# Tuning a nanobody against acyl-CoA-binding protein

The starting design is a 121-residue nanobody set against the helices and loops of acyl-CoA-binding protein. All structures and changes in binding here come from prediction rather than measurement.

Target: MSDQSAFERARAESQSLPSKPDNMTLLKLYSLYKQGSEGDVTAERPGGFDFVGAAKYDAWAALKGKPQAEAQGEYVALVEQLKGG

Starting nanobody: QVQLVETGGGSVQAGDSLTLSCAASERILSFLGIGWYRQVPGKEREPVAALSFLDDLINYADSVEGRFTISRDNAKNTMYLRMSSLKPEDTAVYYCAALLLASFFGDDLYWGQGTQVTVSS

Predicted complex (target, then binder):
């Protein structure tokens, strides 16, 4: 099974975790998914009243330079950890 | 299961001040941010003030800048909106909000029940 299949499966599984992760873990899941699927962030940081979007941007931007394959592997590992509770 | 309860609404005259309170069922420091929104019947709910806990930045809508102040008391688990120099156009239902991620792909605002503010000319 390809690494891309494991990544896609982990994304689907992240929507049915046994309990809701805390906000920092959710930001980590978001950032690893975006880095794994799109690479380094290229959009502008959101402003105004979109400060959840700003938090998401900052978490993703912190991963600049991380190879997509590495981010995908870390994402899968984190989802597997969260599935175990 | 965040529960938010607004108090402090009421009827006042133009030029008056009013302070709204919002008590939270969880520690407000566990949120990504807190905010106040308002809604006039027939219009969309609009942001009034927001405080980000990630960088402590505050944003105000242009229409309230210089007149309204968002604040918090972490020990009392309560956030506030101090409204001064109130105008009839400030008449609305005011909602407090807790800003959280709903999932890693989505975000969510948890809302209070709302409190009416009516400003007479």
């Amino acid at each position: 099974m390809s690494d891309q299949s494991a990544f896609e499966r982990a994304r689907a599984e992240s929507q049915s975790l046994p309990s809701k992760p805390d906000n920092m873990t959710l930001l980590k899941l978001y950032s690893l998914y975006k880095q794994g699927s799109e690479g380094d962030v290229t959009a502008e940081r959101p402003g105004g009243f979109d400060f959840v979007g700003a938090a998401k941007y900052d978490a993703w931007a912190a991963l600049k330079g991380k190879p997509q394959a590495e981010a995908q592997g870390e994402y899968v590992a984190l989802v597997e950890q969260l599935k175990g509770g | 299961q965040v529960q938010l309860v607004e108090t402090g609404g009421g009827s006042v005259q133009a030029g008056d001040s009013l302070t709204l309170s919002c008590a939270a069922s969880e520690r407000i420091l566990s949120f990504l941010g807190i905010g106040w929104y308002r809604q006039v019947p027939g219009k969309e709910r609009e942001p009034v003030a927001a405080l980000s806990f990630l960088d402590d930045l505050i944003n105000y809508a242009d229409s309230v800048e210089g007149r309204f102040t968002i604040s918090r008391d972490n020990a009392k688990n309560t956030m506030y909106l101090r409204m001064s120099s109130l105008k009839p156009e400030d008449t609305a239902v005011y909602y407090c909000a807790a800003l959280l991620l709903a999932s890693f792909f989505g975000d969510d605002l948890y809302w209070g029940q709302g409190t009416q503010v009516t400003v007479s000319s």

Numbering runs sequentially along each chain, without an antibody scheme. In CDR1, S30 and L32 meet target N23. CDR2 and framework residue P47 cover target F49 and F51. In CDR3, L101 rests on target L26, L27 and K56, while F104 and F105 reach the helix carrying target R11 and S14.

## CDR1 and the tip of CDR3

The L32M/F104S variant is predicted to gain affinity and becomes the best design so far. In CDR1, the flexible methionine keeps leucine's contacts with target N23 and V52 and adds L27. In CDR3, serine gives up phenylalanine's packing on target S14, L26 and L29 but hydrogen-bonds to R11 through the backbone. Binder F105 and D107 also form polar contacts with target K56. Either substitution could be responsible.

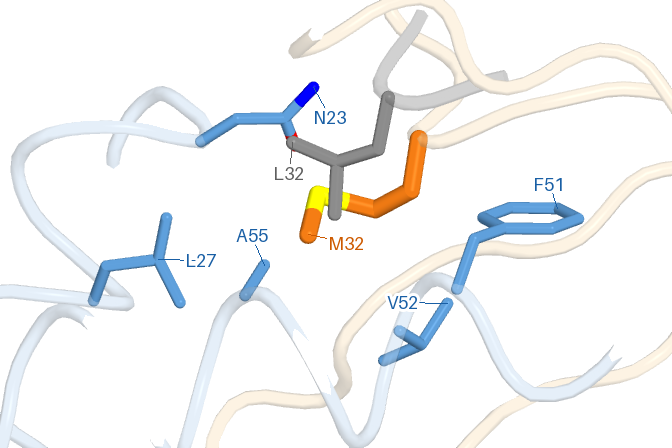
L32M near target N23, L27 and V52, with the old side chain gray, the new one orange and target residues blue. In every panel, a dashed line is a polar contact in that particular model; the text counts only contacts that most of the models share.

## CDR2 and the F51 patch

Here's the deal with L54Q/N59Y/D107S: it is predicted to bind about as well, and is not kept. Binder Q54 settles on target A55, but Y59 retains only F49, losing asparagine's hydrogen bond to the G48 backbone. S107 gives up both a salt bridge with target K56 and a like-charge encounter with D50, so gains and losses may cancel.

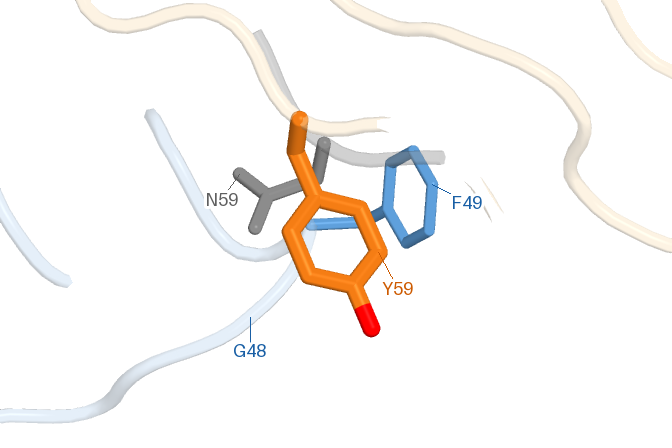
N59Y beside target G48 and F49.

Modelled with the target, I34L looks like a weaker binder and is dropped. Either side chain at this CDR1 position only grazes target F51. Elsewhere, binder F105 leaves target L29 and Y30 while S104 picks up S14 and L29, suggesting an indirect effect.

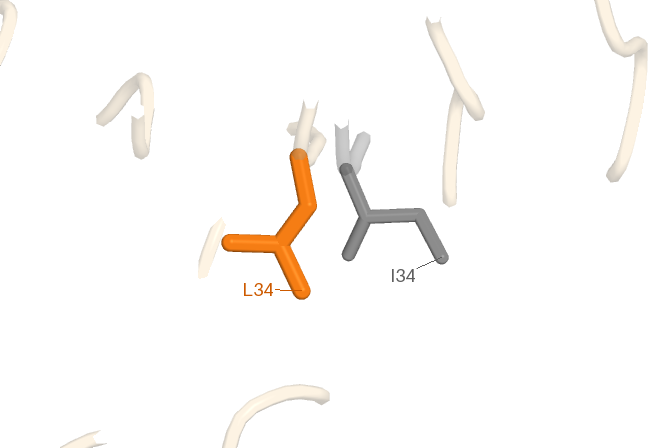
I34L, with no target residue close enough to show.

The L54I/I58T/L99D variant gains predicted affinity and is carried forward. Binder I54 now packs on target A55, and position 58 stays out of contact. At the base of CDR3, D99 lies against target F51 and V52 as leucine did, an unexpected home for a charge. Binder M32 gains target F51 and S104 gains L26 and L29, though D107 loses its salt bridge. The credit can't be divided among the three.

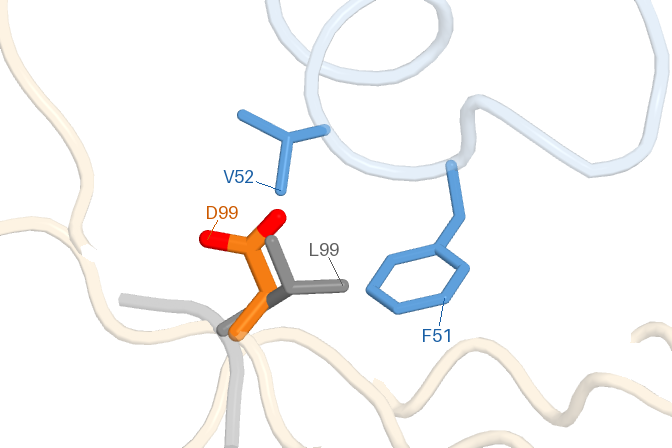
L99D against target F51 and V52.

With I28L/I34L, the computed result is much weaker binding. Neither CDR1 leucine holds a steady target contact, and the isoleucines had little or none. Binder S104 slips off target L26, which hardly explains so large a drop.

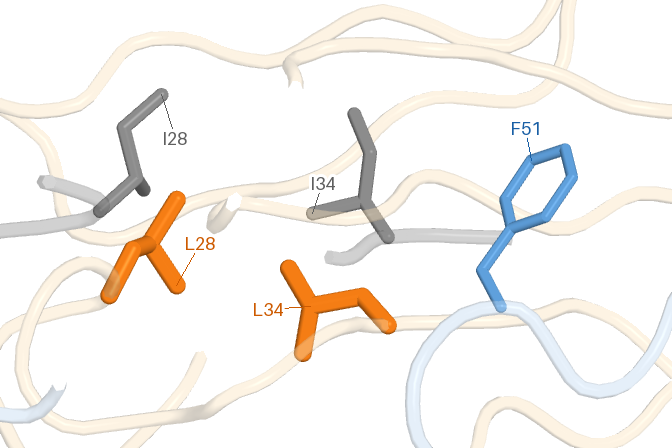
I28L and I34L, shown with target F51.

In the model, F31L/S52N/L101K is a far weaker binder, with no reliable docking arrangement. Binder F31 only brushed target N23, but S52 packed on F51 and L101 on L26 and L27. A lysine facing those leucines, close to target K20 and K56, is a plausible culprit, though it isn't tested alone.

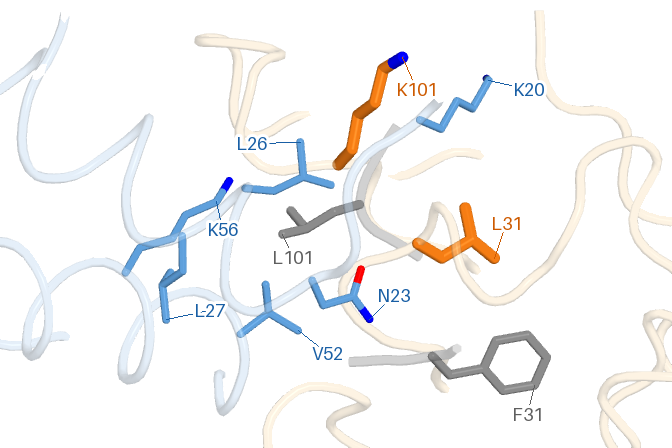
L101K and F31L among target K20, N23, L26, L27 and K56.

## CDR3 and the neighboring loops

The S103P variant is predicted to lose much of its affinity, and its position on the target becomes uncertain. The serine made only glancing contact with target L26. Proline removes a backbone NH and restricts the chain, so the cost may lie in the shape of CDR3.

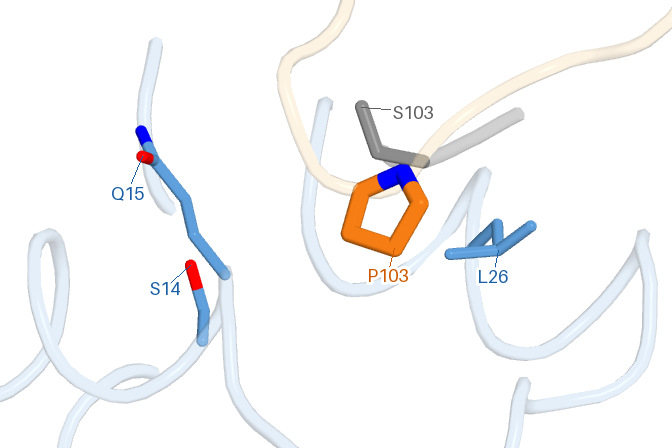
S103P near target S14, Q15 and L26.

For S52R/L100F, the prediction is far worse binding, again without a dependable pose. Binder S52 sat against target F51, while L100 skimmed K20. Both replacements are bulkier, and arginine may not fit where serine did, but their effects can't be separated.

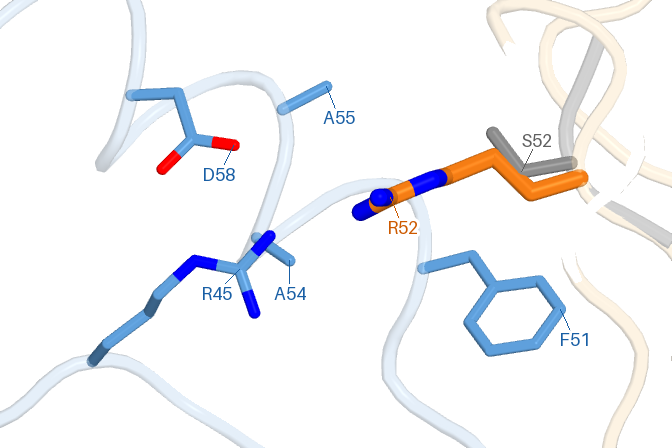
S52R near target R45, F51, A55 and D58.

A102S appears to be a weaker binder in the modelled complex. The alanine brushed target K20, and the serine brushes L26 instead. Despite some new CDR3 packing, binder M32, I54 and S104 lose target F51, A55 and L26 respectively. One added hydroxyl may be enough to change how the loops sit.

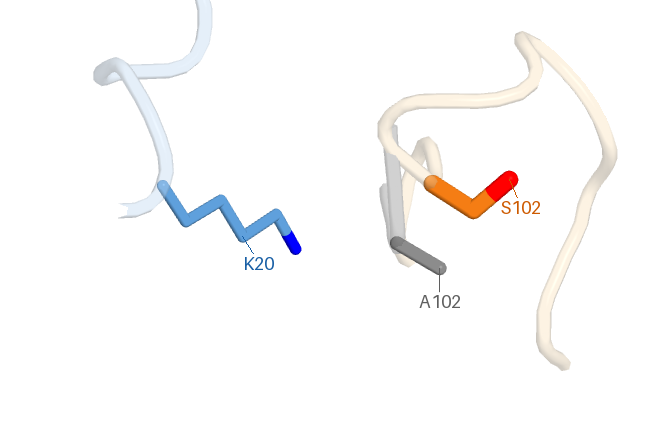
A102S beside target K20.

The G33S/L100E variant roughly keeps its predicted affinity and is not adopted. Binder S33 packs on target F51, which glycine scarcely reached, and E100 turns a marginal contact with K20 into a salt bridge. Against that, binder S30 loses its backbone hydrogen bond to target N23, and M32 and I54 lose some packing.

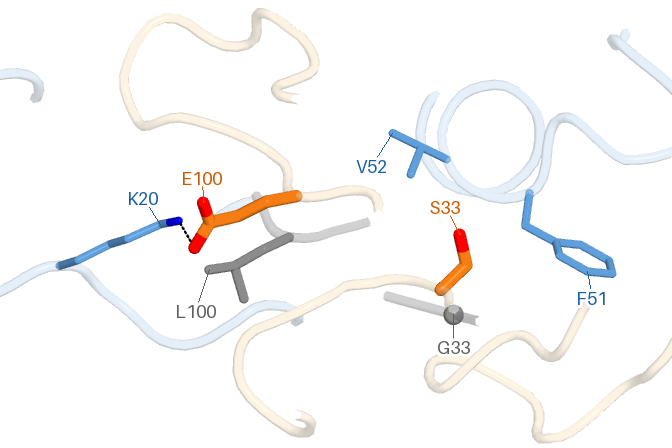
G33S and L100E with target K20, F51 and V52.

Here's how G33S/I54L/D55P fares: it is expected to bind better, and becomes the best design so far. Binder S33 again meets target F51, as does N59, while M32 lets go of F51 and L27. The restored L54 moves from target A55 to N23 and M24. P55 makes no steady contact, shedding aspartate's salt bridge with target R45 and its closeness to the like-charged D58. Better nonpolar fit may help, but no single substitution is isolated.

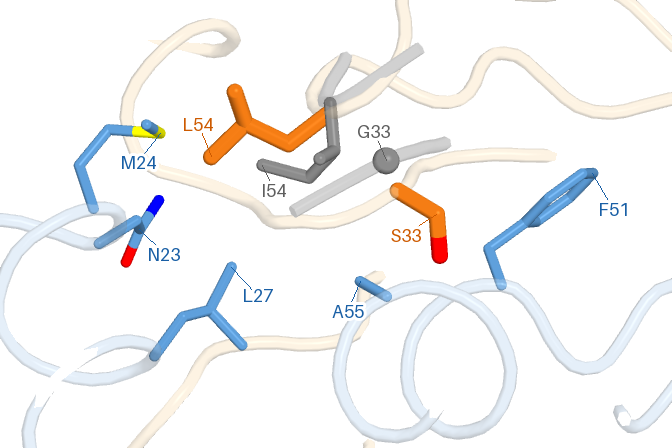
I54L and G33S with target N23, M24, L27, F51 and A55.

## The K20 and N23 side

Modelled in complex, L100G/A102P is a much weaker binder, and its pose shifts. Both CDR3 positions give up light contact with target K20: G100 now grazes V52, and P102 grazes L26 and K56. Binder S30 and M32 lose target N23, and M32 also leaves V52. Adding backbone freedom at one site and removing it at another probably reshapes the loop.

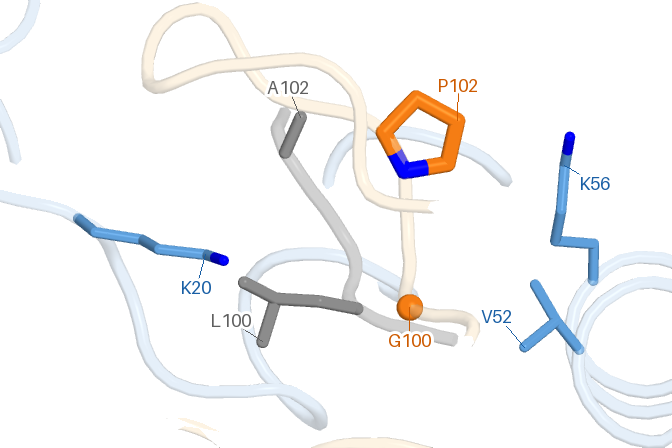
L100G and A102P near target K20, V52 and K56.

The L100E/S103N/L109V variant suffers a large predicted loss of affinity. Binder E100 forms its salt bridge with target K20, N103 brushes several target residues from R11 to L26 without settling, and position 109 stays out of contact. Binder S30 and M32 again lose their hold, which new packing by F53 and L57 apparently can't replace.

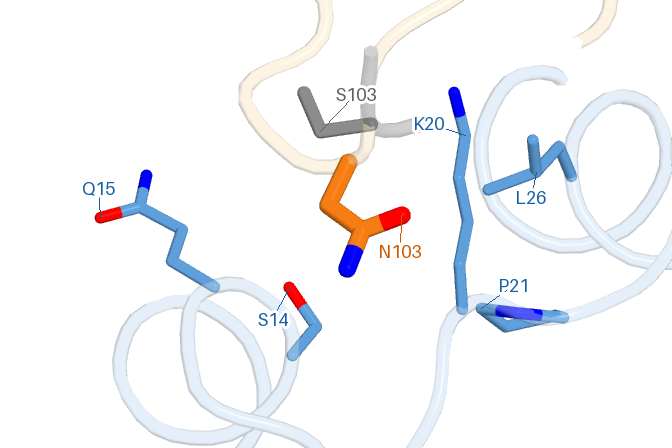
S103N near target S14, K20, P21 and L26.

On the current background, I34L is predicted to bind better, and it is kept. Neither side chain steadily touches the target, so contacts offer no explanation. The same substitution hurt earlier, which suggests its effect depends on the surrounding residues, perhaps including the new neighbor S33.

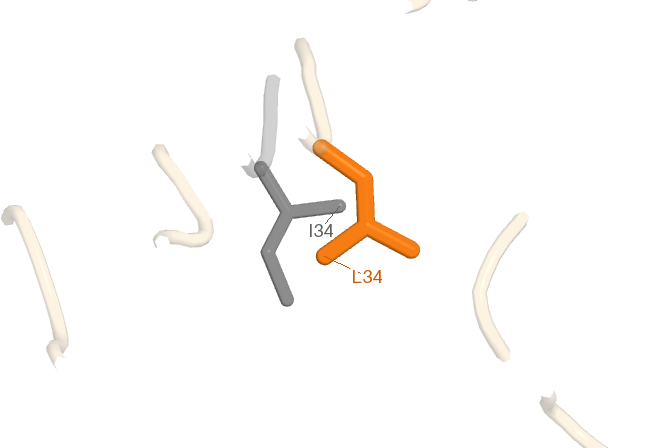
I34L, with no target residue within drawing range.

L100E on its own models as a far weaker binder. The leucine had no steady contact, and the glutamate gains a salt bridge with target K20. Yet binder S30 loses target N23 and M32 loses N23 and V52, with F31 and F53 stepping in. All three E100 variants make this bridge, lose the S30 hydrogen bond and fail to improve, so the bridge may come at the expense of CDR1's placement.

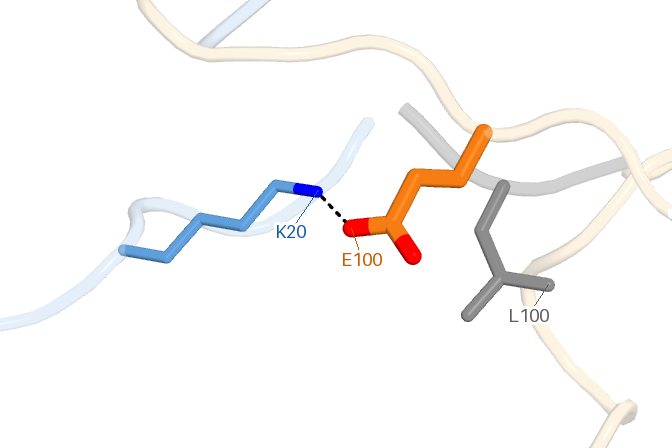
L100E beside target K20.

The S103P variant loses predicted affinity on this background too, though less severely. Where serine grazed target L26, proline packs on K20 and makes a backbone hydrogen bond to R11. However, binder S104 leaves target L26 and L29, and L101 leaves N23. A stiffer loop may be trading away more useful packing.

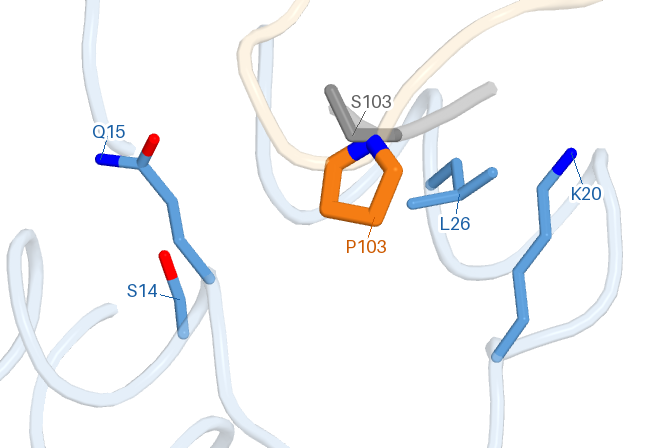
S103P near target S14, Q15, K20 and L26.

## What this target wants

The best design overall carries L32M/G33S/I34L/D55P/I58T/L99D/F104S. It is predicted to bind far better than the start, with a confidently modelled interface.

Final nanobody: QVQLVETGGGSVQAGDSLTLSCAASERILSFMSLGWYRQVPGKEREPVAALSFLPDLTNYADSVEGRFTISRDNAKNTMYLRMSSLKPEDTAVYYCAADLLASSFGDDLYWGQGTQVTVSS

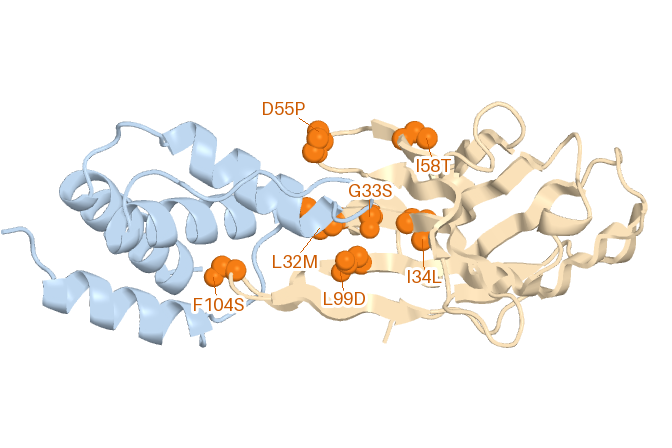
The final complex, with the target pale blue, the binder pale orange and changed side chains as orange spheres.

The predictions favor surrounding target F49 and F51 with mostly small binder side chains at S33, P47, A50 and S52, joined by L57 and by N59, which also hydrogen-bonds to the target's G48 backbone. They favor nonpolar side chains at binder 32, 54 and 101 around target N23, with the latter two reaching L27. Backbone hydrogen bonds link binder S30 to target N23, L101 to K20 and F105 to K56. A small serine suffices at binder 104 against target L26, L29 and Y30, while F105 rests on R11 and aspartates at 99 and 107 are tolerated beside V52.

The predictions argue against proline at binder 103, serine at 102, and glutamate at 100 despite its salt bridge. Larger residues at 52 and lysine at 101 are suspect, though tried only in combinations. Even a position out of contact, such as 34, can matter, and is best judged afresh when its surroundings change.